The target is a DUF3368 domain-containing protein from Fibrobacter.

Target sequence: MIVVSDTTPIISLLKMNRLQLLHSLFGRVCIPFAVFEELTGNPNYQDEVSILRGSDFIQVEEVANAGDVQVIKNDGLDIGESEAIVLAKQLSADVLLMDEAKGRQVASRYGLQIMGTVGILLQAFKDGLLSYHEIIDCVFSLRRNHRRISENLLMDLMKEIERIESSR

Starting binder sequence: MKKKKKKKKKKKVKKIFQEVSAKLEKIYKESRKVKNEKELKKILKKLDKLEEEYKNSERGDFIYLKVQFMKMIIIDYFEDNQ

Modelled complex:
């Protein structure tokens, strides 16, 4: 499985002390240089960066096609999102981890399969990596650090958890 | 014999979930009419009472999760409309 990530899913998981979920779910996750620089260049992320540097399952990869990056940037995406999409195409990634709505829309136009941070948590719950209380704690943490999860997303999360538990 | 007991237990749990969902739907609709923090606190207390009512029921942990997510929905809506 080949997985590429944008910045937001990684920092979200770091802030809830759950970066290890990426290893458990996907084995390895690739990030472009722009995402790595965004994470390591922010002084507010010193503790998070320390954990990131110690995580050998996060691989930094070079984007080969700068022209493609520029085309995507012209759609109004930042450099990290643009490089993540191009890298995902370059590697024929099975999934791209991305939260921001415009970025997800653009990635979909390139035929990419997309998963957000909430999707990661739900898959971890489905796989038995998170208990009921742990997924609640993760959602509370995400809410504190990203302000809000939309009402529709919370309703969908609640319905999906109910569906999983009904099949057990 | 075990299949019959498991099937009867699933029907009981399904009925409990239907009861909880109906009560949550009523509280959700009421929350849309909340105009101030005092009214918000009353709605959140209704959710606390619902959680307490079902804490010892079959799958009370799942009902707790539903209550917590409903609280998030209601609080966020109130804050967005202030």
């Amino acid at each position: 499985m080949i997985v590429v990530s944008d910045t937001t899913p990684i920092i979200s998981l770091l802030k809830m002390n759950r970066l290890q979920l990426l290893h458990s779910l996907f084995g390895r996750v690739c990030i472009p240089f722009a995402v790595f620089e965004e994470l390591t260049g922010n002084p507010n992320y010193q503790d998070e960066v320390s954990i990131l540097r110690g995580s050998d399952f996060i691989q930094v990869e070079e984007v080969a096609n700068a022209g493609d990056v520029q085309v995507i940037k012209n759609d109004g995406l930042d450099i990290g999102e643009s490089e993540a999409i191009v890298l995902a195409k370059q590697l024929s990634a099975d999934v791209l981890l991305m939260d921001e709505a415009k970025g997800r829309q653009v990635a979909s136009r390139y035929g990419l399969q997309i998963m957000g941070t909430v999707g990661i948590l739900l898959q971890a719950f489905k796989d038995g990596l998170l208990s009921y209380h742990e997924i609640i704690d993760c959602v509370f943490s995400l809410r504190r650090n990203h302000r809000r999860i939309s009402e529709n997303l919370l309703m969908d999360l609640m319905k999906e958890i109910e569906r999983i538990e009904s099949s057990r | 014999m075990k299949k019959k007991k498991k099937k009867k237990k699933k029907k009981k749990v399904k009925k409990i979930f239907q009861e909880v969902s109906a009560k949550l739907e009523k509280i959700y609709k009421e929350s849309r009419k909340v105009k101030n923090e005092k009214e918000l606190k009353k709605i959140l207390k209704k959710l606390d009472k619902l959680e307490e009512e079902y804490k010892n029921s079959e799958r009370g942990d799942f009902i707790y999760l539903k209550v917590q997510f409903m609280k998030m929905i209601i609080i966020d809506y109130f804050e967005d409309n202030q």

All structures and binding outcomes described here are computational predictions, and none has been measured.

## Round 1

There is reason to expect that the binder mutations Phe17Tyr, Arg32Leu, Gln68Glu and Glu79Lys together make binding much weaker. In the starting design, Arg32 and Glu79 form salt bridges with target Glu151 and Arg148, respectively, and Gln68 rests on target Phe140. The variant cannot be placed reliably, but removing one charge pair and making the other repulsive is a plausible cause. The starting design remains the baseline.

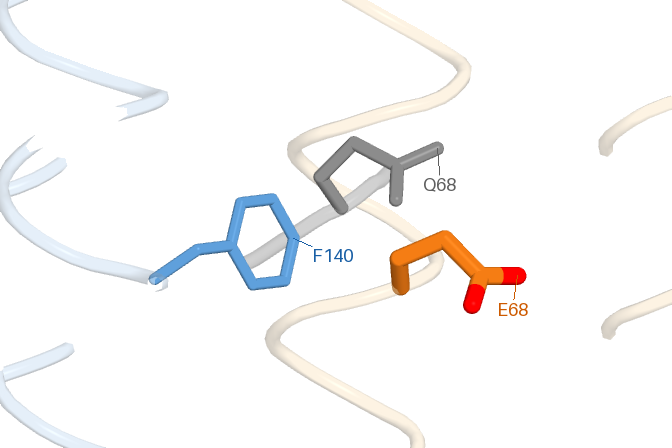
Gln68Glu beside target Phe140, with the old side chain in gray, the new one in orange and the target in blue. Here and below, any dashes link polar atoms that lie close in one sampled model; the text goes by what most predictions agree on, which may be fewer bonds.

## Round 2

With Leu65Tyr and Lys66Leu, both in binder helix 3, binding is expected to increase relative to the baseline. Tyr65 keeps leucine's contacts with target Tyr132 and Ile136 and exchanges Ile161 for His133, a surface that may suit a broad ring. Leu66 touches target Glu162 but gives up lysine's salt bridge to it and the contact with target Met158. Binder Ser21 and Asp61 gain hydrogen bonds, while Arg59 loses one. Both mutations are carried forward.

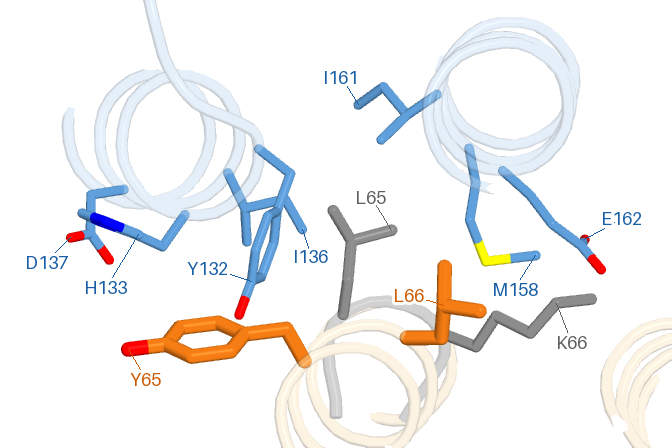
Leu65Tyr and Lys66Leu with target Tyr132, His133, Ile136, Met158 and Glu162.

## Round 3

Arg32Ile, Arg59His, Ile73Leu and Glu79Val are tried; binding drops sharply, per the model. In the baseline, binder loop residue Arg59 pairs with target Glu165, and Ile73 lies against target Leu154 and Met155, while the other two positions make only marginal contact. No dependable complex emerges, possibly because the shorter, mostly neutral histidine cannot keep the salt bridge and leucine fits differently.

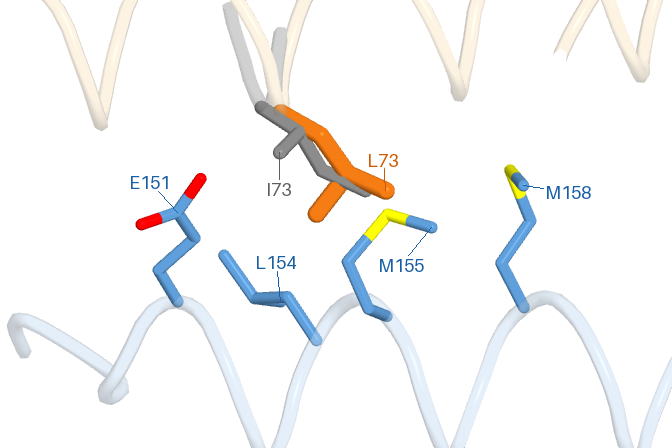
Ile73Leu, overlaid on the baseline pose, near target Glu151, Leu154, Met155 and Met158.

## Round 4

What Tyr28Asn, Asp61Trp, Ile73Trp and Asp76Tyr do to predicted binding is reduce it greatly. Binder Tyr28 and Asp61 hydrogen-bond to target Glu151 and Tyr132, respectively, and Asp76 forms salt bridges with target Arg143 and Arg148. The variant's placement is uncertain, but it probably sacrifices these polar contacts while crowding the interface with large rings.

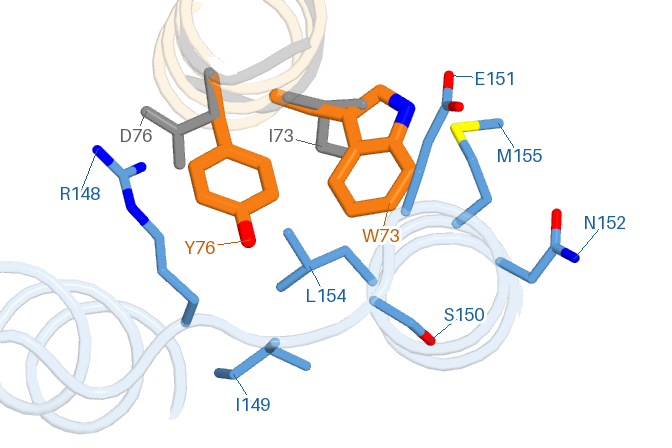
Ile73Trp and Asp76Tyr, overlaid on the baseline pose, near target Arg148, Glu151, Leu154 and Met155.

## Round 5

The model estimates that Phe69Tyr diminishes binding severely. Binder Phe69, in helix 3, sits among target Ile136, Leu154, Leu157 and Met158. Burying a hydroxyl in such a nonpolar patch is costly unless it finds a hydrogen-bond partner. It may find none in this background, although there is no trustworthy pose to confirm that.

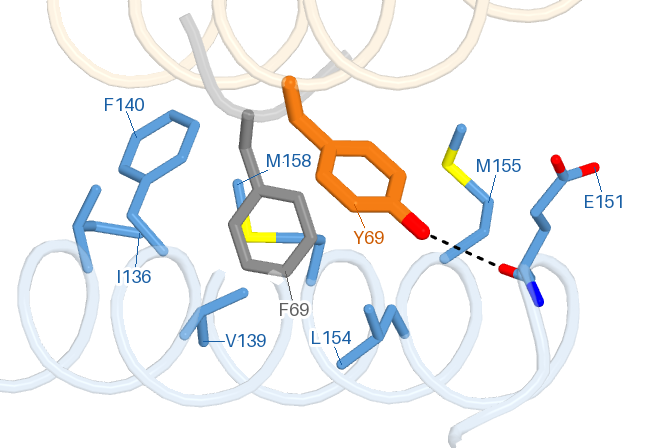
Phe69Tyr among target Ile136, Val139, Phe140, Leu154 and Met158.

## Round 6

After Ser21His and Gln68Met, the binder is predicted to bind far more loosely. His21, in helix 1, retains serine's hydrogen bond to target Glu162, and Met68 lies on target Phe140 as glutamine does. Nearby, binder Phe62 and Leu66 lose contact with target Glu165 and Glu162, perhaps in response to the bulkier histidine. Other contacts are gained, however, so the size of the loss is unexplained.

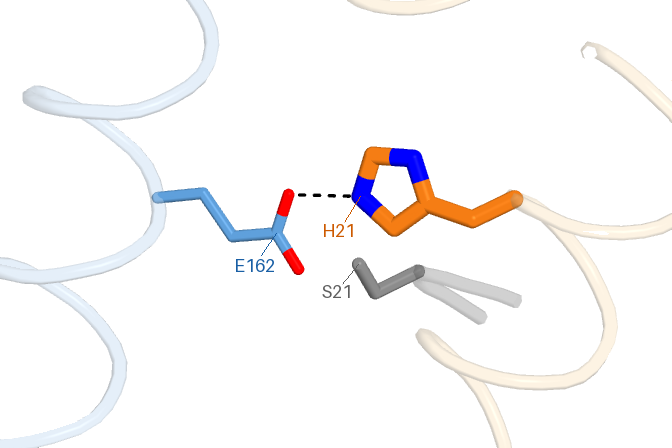
Ser21His beside target Glu162.

## Round 7

There is reason to expect that Ser21Gln with Ile73Leu makes binding weaker. Position 21 loses its hydrogen bond to target Glu162, and position 73 moves from target Leu154 and Met155 to the charged Arg143 and Glu151. The binder shifts, and its Tyr28 no longer leans on target Glu151 and Met155. Poorer coverage of the nonpolar surface may account for the decline.

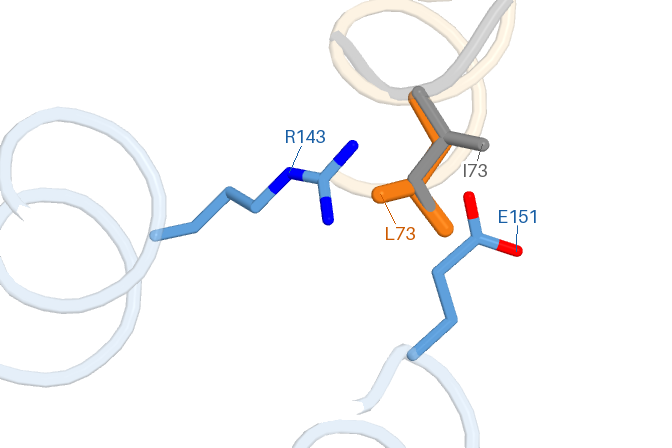
Ile73Leu near target Arg143 and Glu151, with the baseline binder overlaid on the new pose.

## Round 8

With Phe62Arg, binding is expected to increase relative to the baseline. Early in helix 3, Phe62 presses an uncharged ring against target Tyr132, Ile161, Glu162 and Glu165. Arg62 still lies along target Tyr132 and Glu165, and adds a salt bridge to Glu162 and a hydrogen bond to Ser166. Complementing this acidic patch appears to outweigh the hydrogen bonds lost by binder Ser21 and Asp61. The mutation joins the baseline.

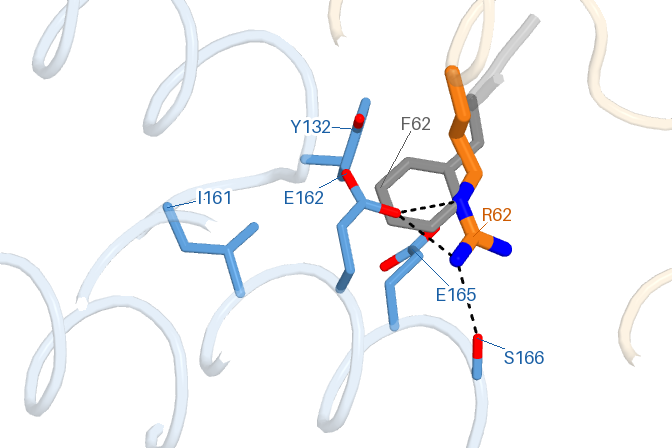
Phe62Arg with target Tyr132, Ile161, Glu162, Glu165 and Ser166.

## Round 9

Phe69Tyr and Ile75Glu are tried; binding holds about steady, per the model. Tyr69 stays in the nonpolar patch and hydrogen-bonds to the backbone of target Leu154. Position 75, previously without a stable contact, forms a salt bridge with target Arg143. The contrast with round 5 could reflect either Arg62 or Glu75 in the binder, and the new bonds may only repay the cost of shedding water. Neither mutation is kept.

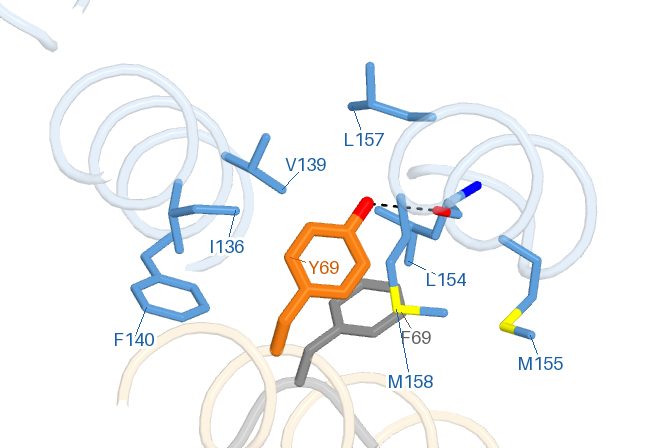
Phe69Tyr with target Ile136, Val139, Leu154, Leu157 and Met158.

## Round 10

What Arg59Gly, Arg62Tyr, Tyr65Asp and Asp80Gln do to modelled binding is reduce it drastically. The binder's two arginines supply salt bridges to target Glu165 and Glu162, and Tyr65 covers target His133 and Ile136, whereas Asp80 is peripheral. No reliable pose results, but stripping positive charge and adding a carboxylate near the acidic patch is presumably unfavorable.

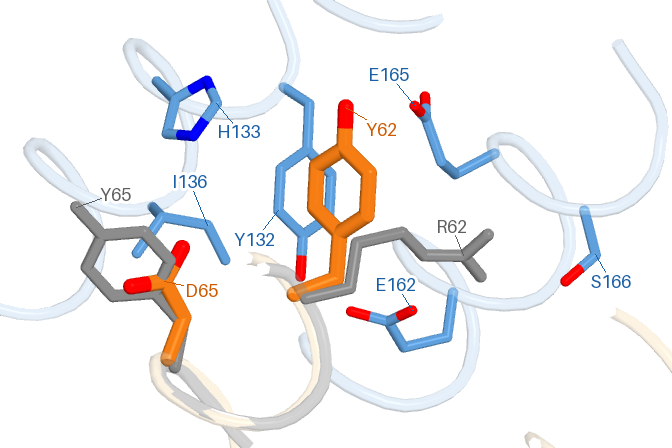
Arg62Tyr and Tyr65Asp, overlaid on the baseline pose, near target Tyr132, His133, Ile136, Glu162 and Glu165.

## Round 11

The model estimates that Lys10Arg, Tyr28Ala, Arg32Ala and Arg62Glu diminish binding greatly. The change at Lys10, which contacts target Ser167, is conservative. The alanines, however, cannot reproduce the hydrogen bond and salt bridge from helix 1 to target Glu151, and Glu62 would face the like charges of target Glu162 and Glu165. Either effect could explain why no well-defined complex is predicted.

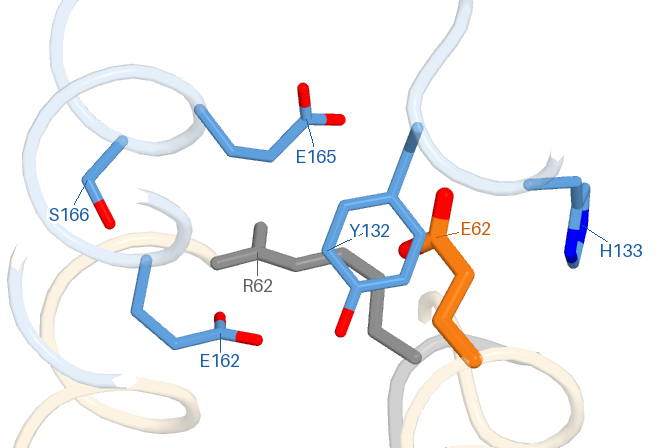
Arg62Glu near target Tyr132, Glu162, Glu165 and Ser166.

## Round 12

After Leu66Lys, Gln68Glu, Phe69Tyr and Met70Phe, all in helix 3, the binder is predicted to bind more tightly. The restored Lys66 reaches target Met158 as well as Glu162, and Glu68 firms up a marginal contact with target Phe140. Tyr69 again bonds to the backbone of target Leu154, while Phe70 engages target Met155 from a position that had no stable contact. Binder Met72 also gains target Val139 and Leu154. Fuller packing probably underlies the gain, though no single mutation can be credited. All four enter the baseline.

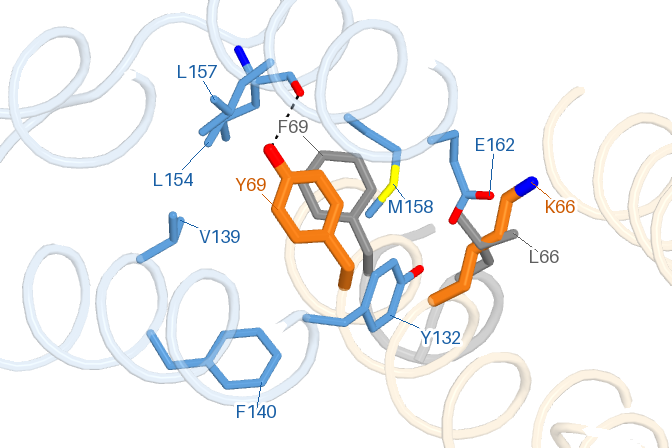
Phe69Tyr and Leu66Lys with target Val139, Phe140, Leu154, Met158 and Glu162.

## Round 13

There is reason to expect that Tyr77His makes binding neither stronger nor weaker. Late in helix 3, either ring only grazes target Glu151, so there is apparently little to gain or lose. Tyr77 stays.

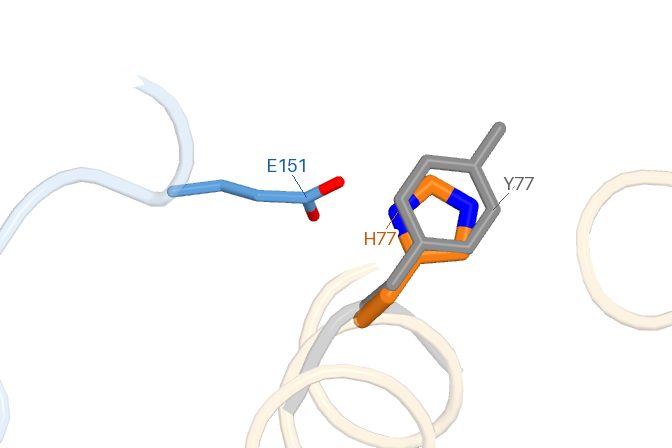
Tyr77His beside target Glu151.

## Round 14

With Glu25Met, binding is expected to stay level with the baseline. Glu25, in helix 1, has no consistent target contact, and methionine merely brushes target Met155, probably burying too little surface to matter. The mutation is not retained.

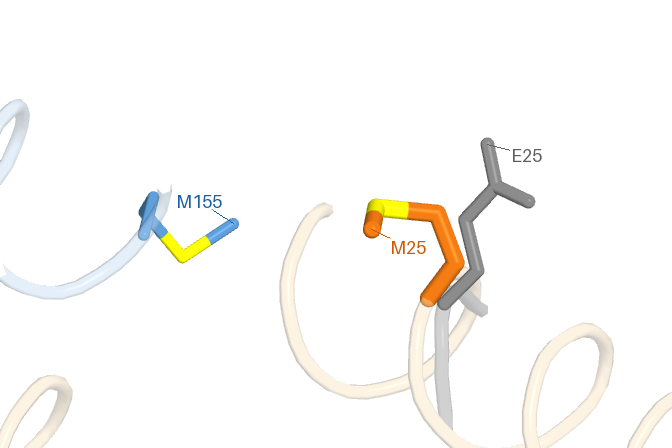
Glu25Met beside target Met155.

## Round 15

Tyr65His and Lys66Leu are tried; binding drops steeply, per the model. The smaller His65 keeps target Tyr132 but loses His133 and Ile136, and Leu66 keeps target Met158 but loses Glu162. The binder shifts: its Arg62 trades the hydrogen bond to target Ser166 for a salt bridge to Glu165, and its Tyr69 loses target Ile136 and the bond to the Leu154 backbone. Since Leu66 is part of the gain in round 2, histidine is the likelier cause, although the backgrounds differ.

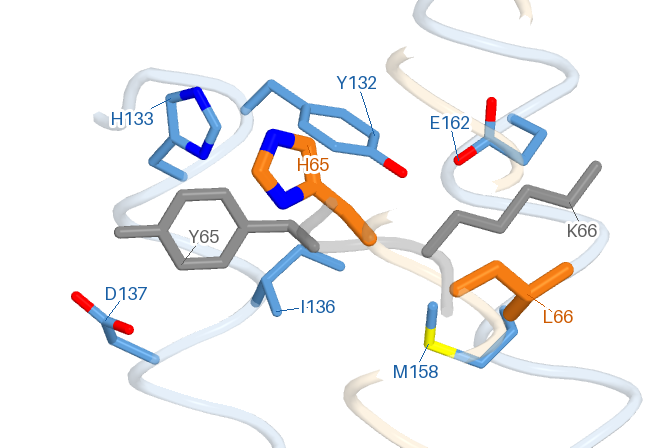
Tyr65His and Lys66Leu with target Tyr132, His133, Ile136, Met158 and Glu162.

## Final design and target preferences

The best design overall comes from round 12 and is predicted to bind far better than the start, with a confidently modelled interface. It carries Phe62Arg, Leu65Tyr, Gln68Glu, Phe69Tyr and Met70Phe.

Final binder sequence: MKKKKKKKKKKKVKKIFQEVSAKLEKIYKESRKVKNEKELKKILKKLDKLEEEYKNSERGDRIYYKVEYFKMIIIDYFEDNQ

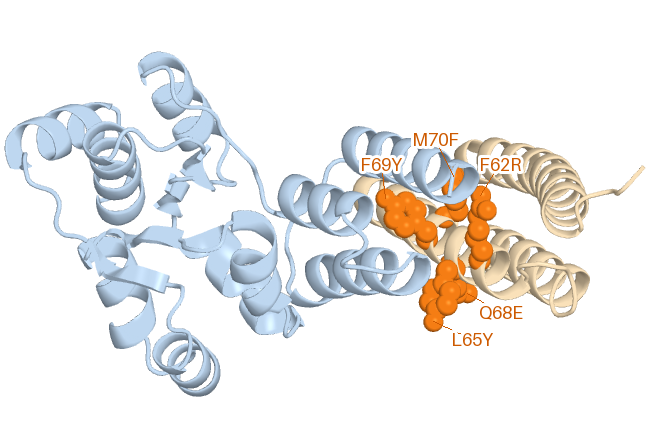
The final complex, with the target in pale blue, the binder in pale orange and side chains that differ from the start as orange spheres.

The predictions favor a helix that covers target Ile136, Val139, Phe140, Leu154, Met155 and Met158 with aromatic or nonpolar side chains, here binder Tyr65, Tyr69, Phe70, Met72 and Ile73. Position 65 appears to need a large ring spanning target Tyr132, His133 and Ile136. Tyrosine at 69 depends on context, and where it is tolerated it hydrogen-bonds to the target backbone.

Around this core, the predictions favor complementary polar groups: binder Arg59 and Arg62 against target Glu165 and Glu162, binder Tyr28 and Arg32 against target Glu151, and binder Asp76 against target Arg143. Only Arg62 has a predicted benefit isolated by a single mutation, and changes at the peripheral positions 25 and 77 make little difference.

The disfavored variants include those that put acidic residues at binder positions 62 or 65, shrink Tyr65, enlarge Ser21, replace Ile73 or remove the polar partners of the target's charges. Each of these changes comes with others, so they are best treated as combinations to avoid, with their individual effects uncertain.